Interviewer: The target is a DUF1659 domain-containing protein from uncultured Phascolarctobacterium sp.

Target sequence: MAAEKTLIYRSVSLEVPYSTDGEGNPVCVNRSVGKVNPEATDDVLYEAVTKLATLMDKQPNKIIISEKHELAESL

Starting nanobody, numbered sequentially: QVQLVESGGGLVQPGGSLRLSCAASRSLSDFLIMGWYRQAPGKERESVASHARGFVPEYADSVKGRFTISRDNAKNTVYLQMNSLKPEDTAVYYCTTRDRYTGEESWGQGTQVTVSS

Structure prediction before any mutation:
Amino acid sequence: MAAEKTLIYRSVSLEVPYSTDGEGNPVCVNRSVGKVNPEATDDVLYEAVTKLATLMDKQPNKIIISEKHELAESL
Amino acid sequence: QVQLVESGGGLVQPGGSLRLSCAASRSLSDFLIMGWYRQAPGKERESVASHARGFVPEYADSVKGRFTISRDNAKNTVYLQMNSLKPEDTAVYYCTTRDRYTGEESWGQGTQVTVSS
């Protein structure tokens, strides 16, 4: 019996500068952008997100894709 | 230059439905974001529905499950289907777009929606 993963959803968030701690280290927060259209490719997402980011007051350090999968037995 | 023309507003009883239309003067593929805002008397404008390229549409909590944004690319038209309307939904509704390449924001003239018995 083999196992397989099935993607449940993808979402995008941005790591954005927020503050500095008392030791001078940068502190960042993650800001949710939204759930991804299942048909969107990584290239489409990158273009859209980078253009959306130009509208923000603070520029993100990272674009983060989060994926949730179900692990189940293959039939 | 982008022109946006809203239509479909009007007077409706609570629990009723309306479908707003927004005809754009350009292809919808030229827009990064298409959305609907509303402004009730004495209140600030608020986002009602927003659809960015690559993402699923997002809705204000107050309208989630009742309103649906959609589009017809062949007609260059964006829609807002409003179901189960409440008196609190009374406002002027504005179609908005943001250009995919320049980031320029555009607004329609607005269409009045009044929910009253």

Designer: Every structure and binding outcome here comes from prediction, and none from measurement.

Interviewer: What does R98K do in the binder's CDR3?

Designer: The starting design has no reliable placement on the target, so R98 has no known partners. The mutant scores below this parent and is also unplaced, even though the swap preserves the positive charge.

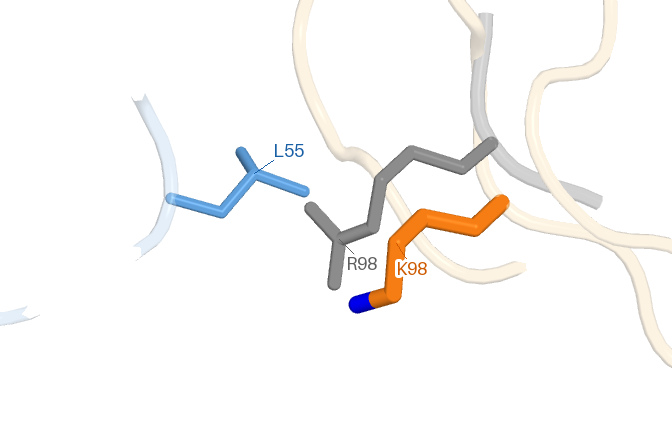
R98K near target L55, with the old side chain gray, the new one orange and target residues blue. Only one of the repeated predictions is pictured each time, with dashes for its possible hydrogen bonds; the text follows the consensus of the predictions, so the two can differ.

Interviewer: And R100P, in the same loop?

Designer: R100's contacts are equally unknown, and the swap is predicted to be damaging. Proline restricts the backbone and removes a charge, but without a dependable pose neither can be blamed.

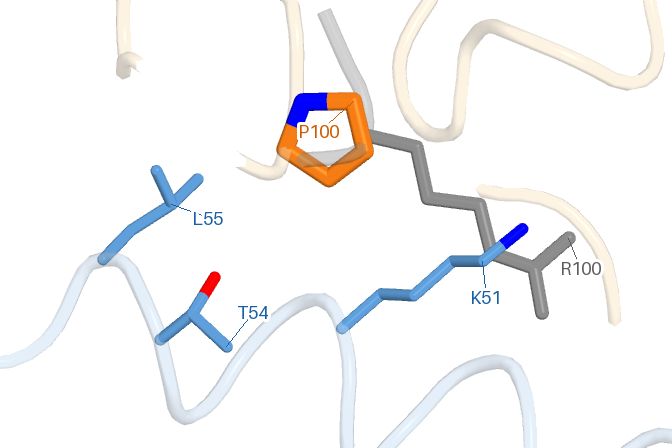
R100P with target K51, T54 and L55, the old binder overlaid on the new pose.

Interviewer: What about F55K in the binder's CDR2?

Designer: I can't assign F55 any partners in this parent. Trading its ring for a charged chain is predicted to be damaging, and the complex stays uncertain.

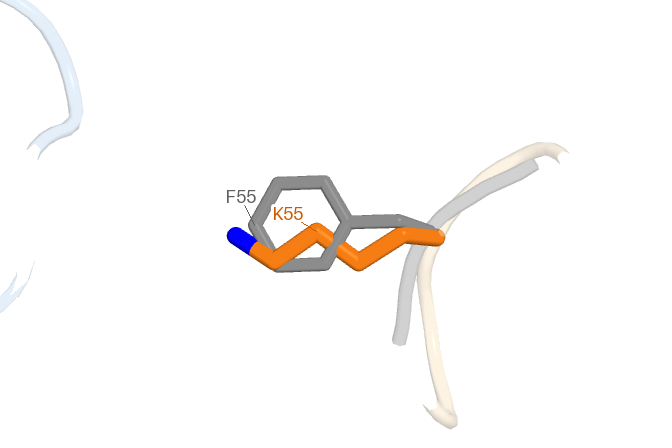
F55K, the old binder overlaid on the new pose, with no target residue close enough to draw.

Interviewer: Next door, how does V56N fare?

Designer: What the valine touches is unresolved. The more polar asparagine scores below it, with no trustworthy contacts to say why.

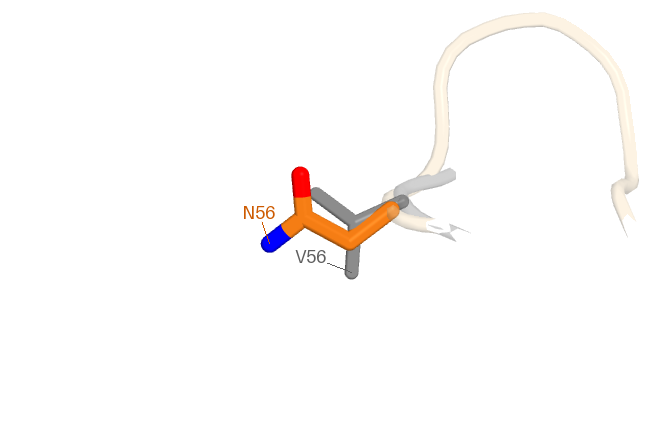
V56N, the old binder overlaid on the new pose, with no target residue near enough to show.

Interviewer: R53E reverses a charge in CDR2. What follows?

Designer: R53 has no established contacts either. The reversal is predicted to be damaging, and the binder still finds no clear position.

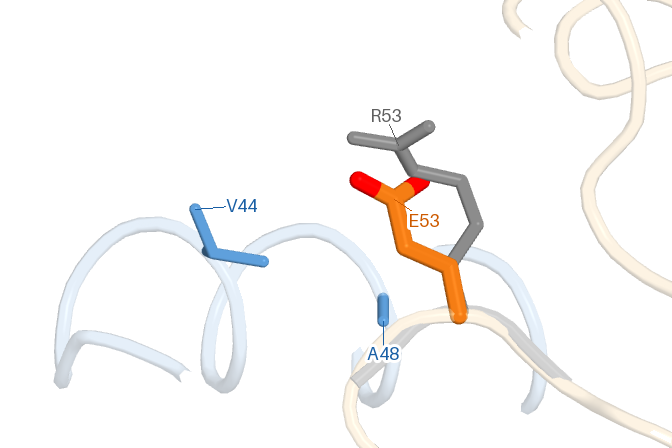
R53E beside target V44 and A48.

Interviewer: Back in CDR3, what about R98I?

Designer: The arginine's surroundings remain unknown. Isoleucine, branched and nonpolar, scores below the parent and leaves the docking unsettled.

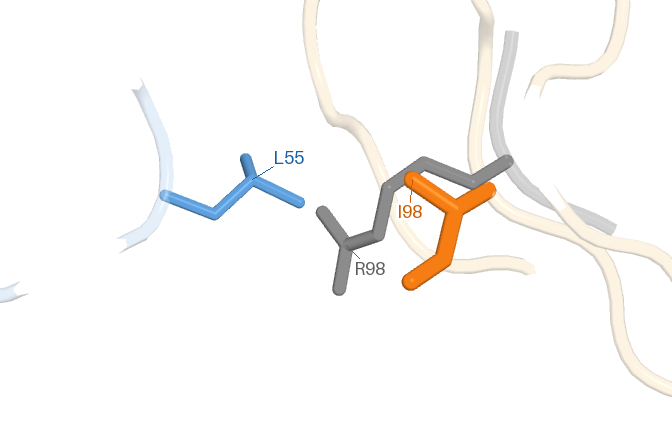
R98I beside target L55.

Interviewer: And G103R, further along that loop?

Designer: The glycine has no identifiable partner. Adding a long, positive side chain is predicted to be damaging, again without a pose to interpret.

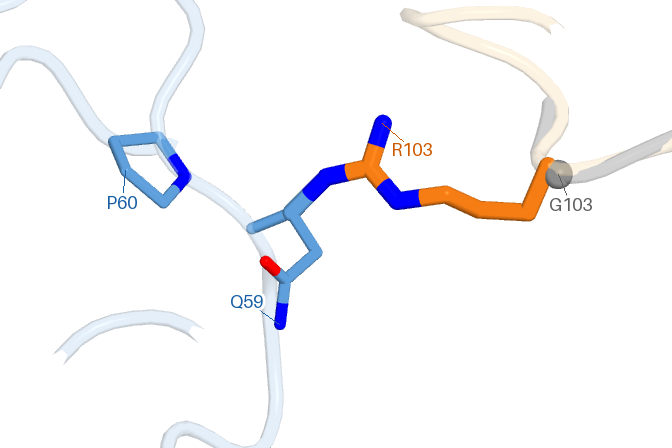
G103R with target Q59 and P60, the old binder overlaid on the new pose.

Interviewer: What happens with G54L in CDR2?

Designer: This glycine can't be located against the target either. The mutant scores below the parent and is also unplaced, so the starting sequence stays.

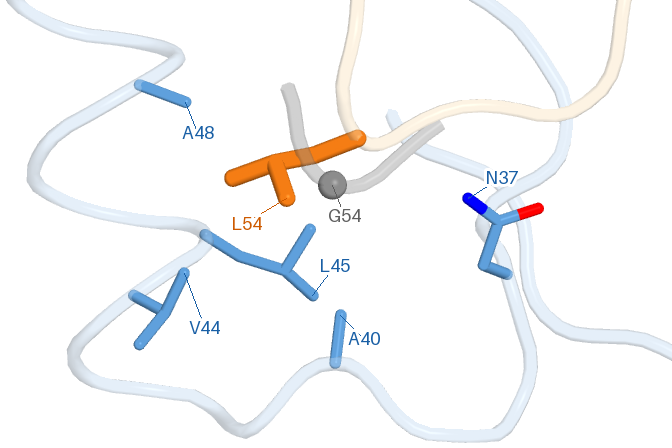
G54L among target N37, A40, V44, L45 and A48.

Interviewer: How about S29D, in the binder's CDR1?

Designer: S29 has no known contacts. The swap is predicted to be advantageous, and this mutant becomes the parent. The complex now has a credible pose, yet D29 makes no consistent contact with the target. An effect on loop shape or overall charge is possible, but the contacts don't explain the gain.

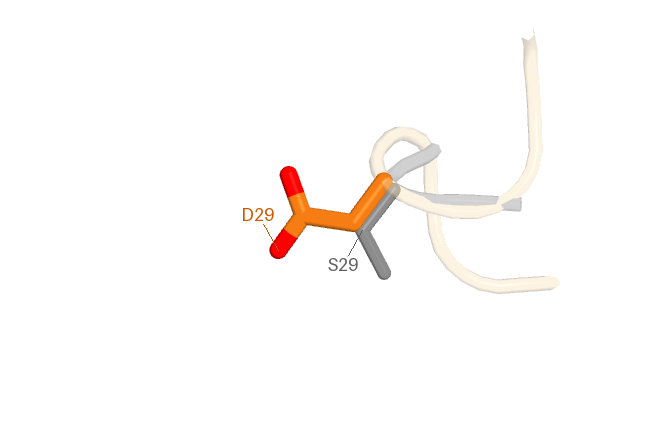
S29D, with no target residue close enough to draw.

Interviewer: On that parent, what does R98M do?

Designer: Binder R98 now rests against target L55, in a helix. Methionine scores far below it, and the pose becomes unreliable. Lysine and isoleucine also fall short on the starting sequence, so neither positive charge nor a greasy chain seems sufficient. Arginine's combination of reach and a flat, hydrogen-bonding tip may be what matters.

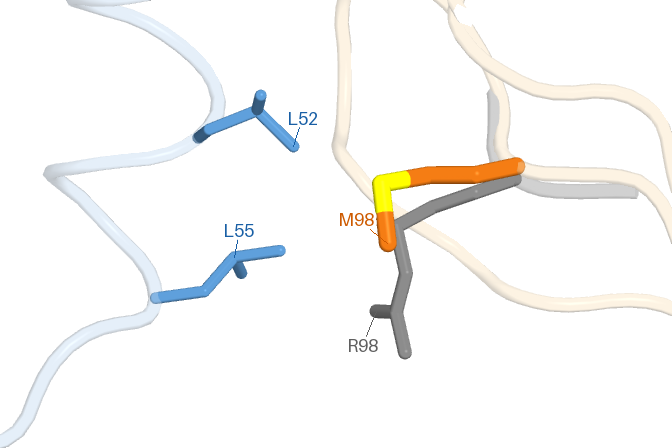
R98M near target L52 and L55.

Interviewer: And F55Y in the binder?

Designer: The phenylalanine nestles against target V12, V33, G34, V36, L45 and V49, a nonpolar patch spanning strands, a loop and a helix. Tyrosine is predicted to be severely damaging, with no dependable pose left. Its added hydroxyl probably lacks room or a polar partner there.

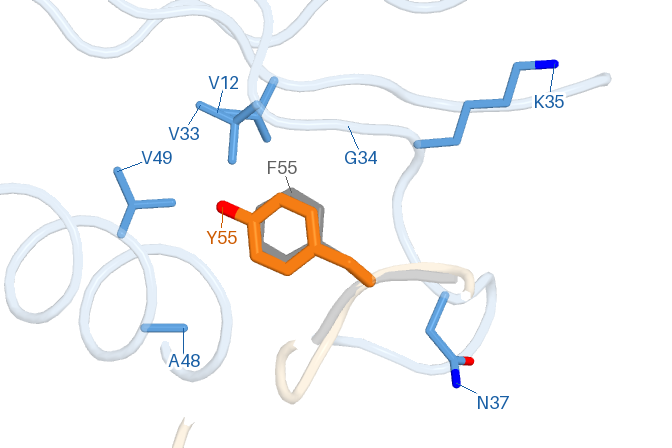
F55Y overlaid on the earlier design's pose, with target V12, V33, G34 and V49 among the residues shown.

Interviewer: What does G103L bring to CDR3?

Designer: Binder G103 only grazes target L55. The mutant scores far above the parent and replaces it, carrying S29D along. Binder L103 now sits against that target leucine, probably covering nonpolar surface that glycine leaves open and charged arginine suits poorly. Binder R100 also gains a hydrogen bond involving the backbone with target K51, although this comes with their positive charges lying close together.

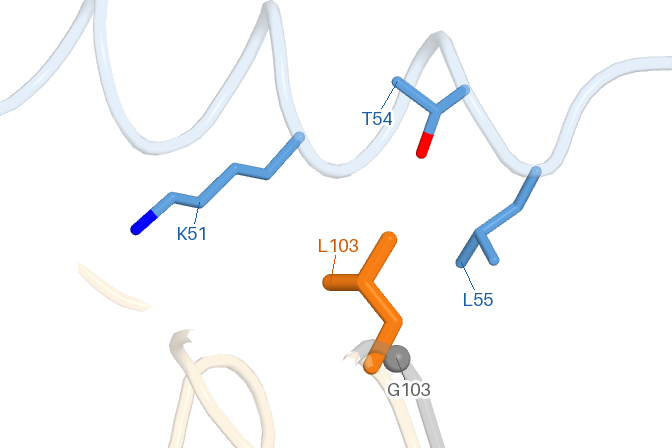
G103L beside target K51, T54 and L55.

Interviewer: How does G54L fare in this background?

Designer: Here binder G54 forms a backbone-to-backbone hydrogen bond with N37, in a target loop. Leucine is predicted to be highly damaging, and the binder loses its defined placement. Such a close approach may need glycine's small size or its freedom of backbone angles.

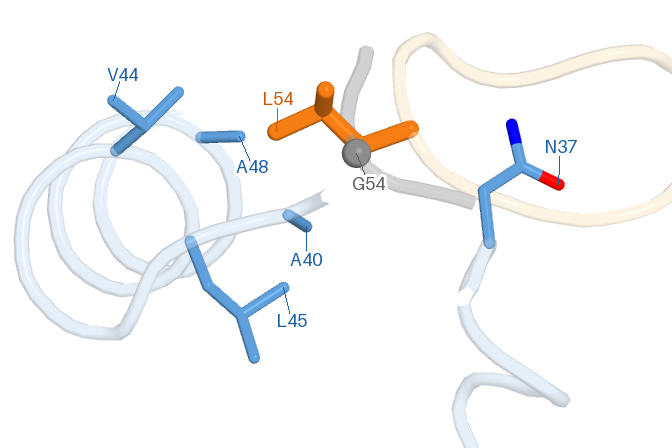
G54L among target N37, A40, V44, L45 and A48.

Interviewer: What about F55L in the binder's CDR2?

Designer: The ring still lies against target V12, V33, G34, V36, L45 and V49. Leucine is predicted to be tolerated, scoring about level, so the parent keeps phenylalanine. The new side chain makes only glancing contact with target V12, V33, K35, V36, N37, L45 and L52. Being nonpolar appears to matter more here than being aromatic.

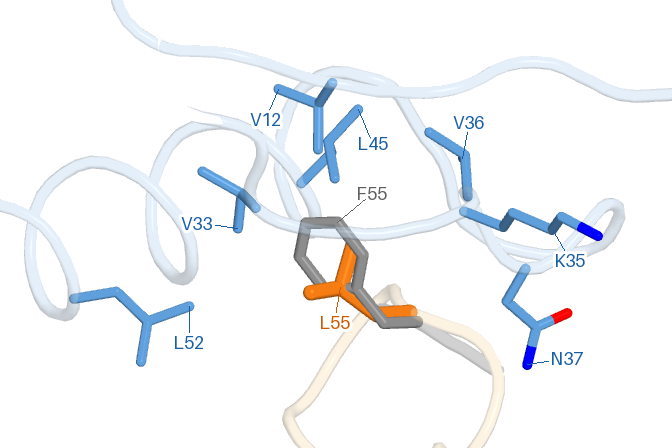
F55L with target V12, V33, K35, V36, N37, L45 and L52.

Interviewer: And F55Y, now that G103L is present?

Designer: Binder F55 starts from those same contacts. Once more tyrosine scores far below the parent and leaves the docking uncertain. The improved CDR3 doesn't compensate, which fits a patch that disfavors polar groups.

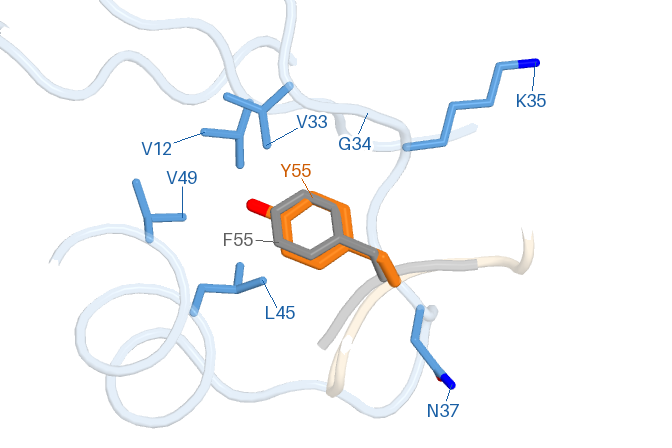
F55Y overlaid on the earlier design's pose, with target V12, V33, L45 and V49 among the residues shown.

Interviewer: What does A52L do in the binder's CDR2?

Designer: The alanine has no lasting contact with the target. The swap is predicted to be advantageous and is kept. The new leucine brushes target V33, A48 and L52, while binder L32 and I33 lose their contact with target L52. It may fill a nonpolar gap, but light contacts gained and others lost only partly explain the result.

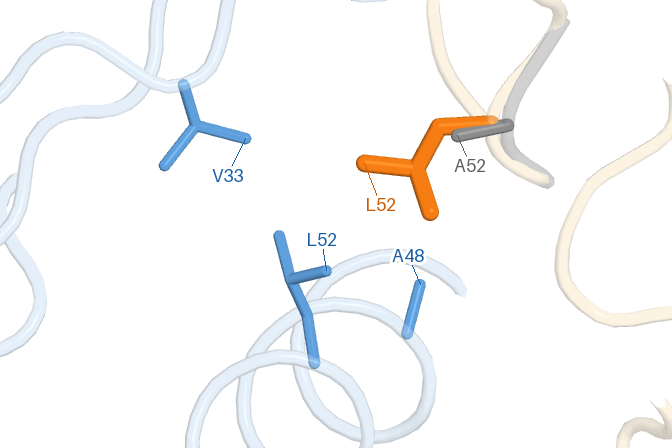
A52L near target V33, A48 and L52.

Interviewer: Which design comes out best overall?

Designer: S29D+G103L+A52L, which scores far above the start and has a confidently predicted interface.

Final sequence: QVQLVESGGGLVQPGGSLRLSCAASRSLDDFLIMGWYRQAPGKERESVASHLRGFVPEYADSVKGRFTISRDNAKNTVYLQMNSLKPEDTAVYYCTTRDRYTLEESWGQGTQVTVSS

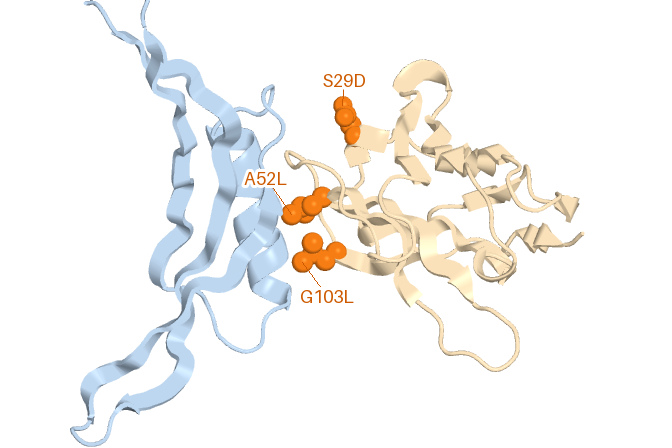
The whole final complex, with the target pale blue, the binder pale orange and the side chains that differ from the start as orange spheres.

Interviewer: So what does this target want from a binder?

Designer: The predictions favor nonpolar contact in two areas, supported by backbone hydrogen bonds. In CDR2, they favor phenylalanine or leucine at binder position 55, against the patch around target V12, V33 and L45, and leucine over alanine at binder position 52. Alongside, binder G54 and V56 pair their backbones with target N37 and K35 respectively, and V56 also leans on K35.

Along the target's helix, they favor binder L103 and R98 against target L55. Binder R100 forms a salt bridge with target E47, and binder L32 lies against target A48 and K51, though no swap tests those contacts in a settled pose. Aspartate is favored over serine at binder position 29, for reasons the contacts don't reveal.

In the binder, the predictions argue most strongly against a hydroxyl on the ring at 55, bulk at 54 and replacing the arginine at 98. The lower scores for lysine at 55, arginine at 103, proline at 100, glutamate at 53 and asparagine at 56 are weaker warnings, because they come from uncertain poses.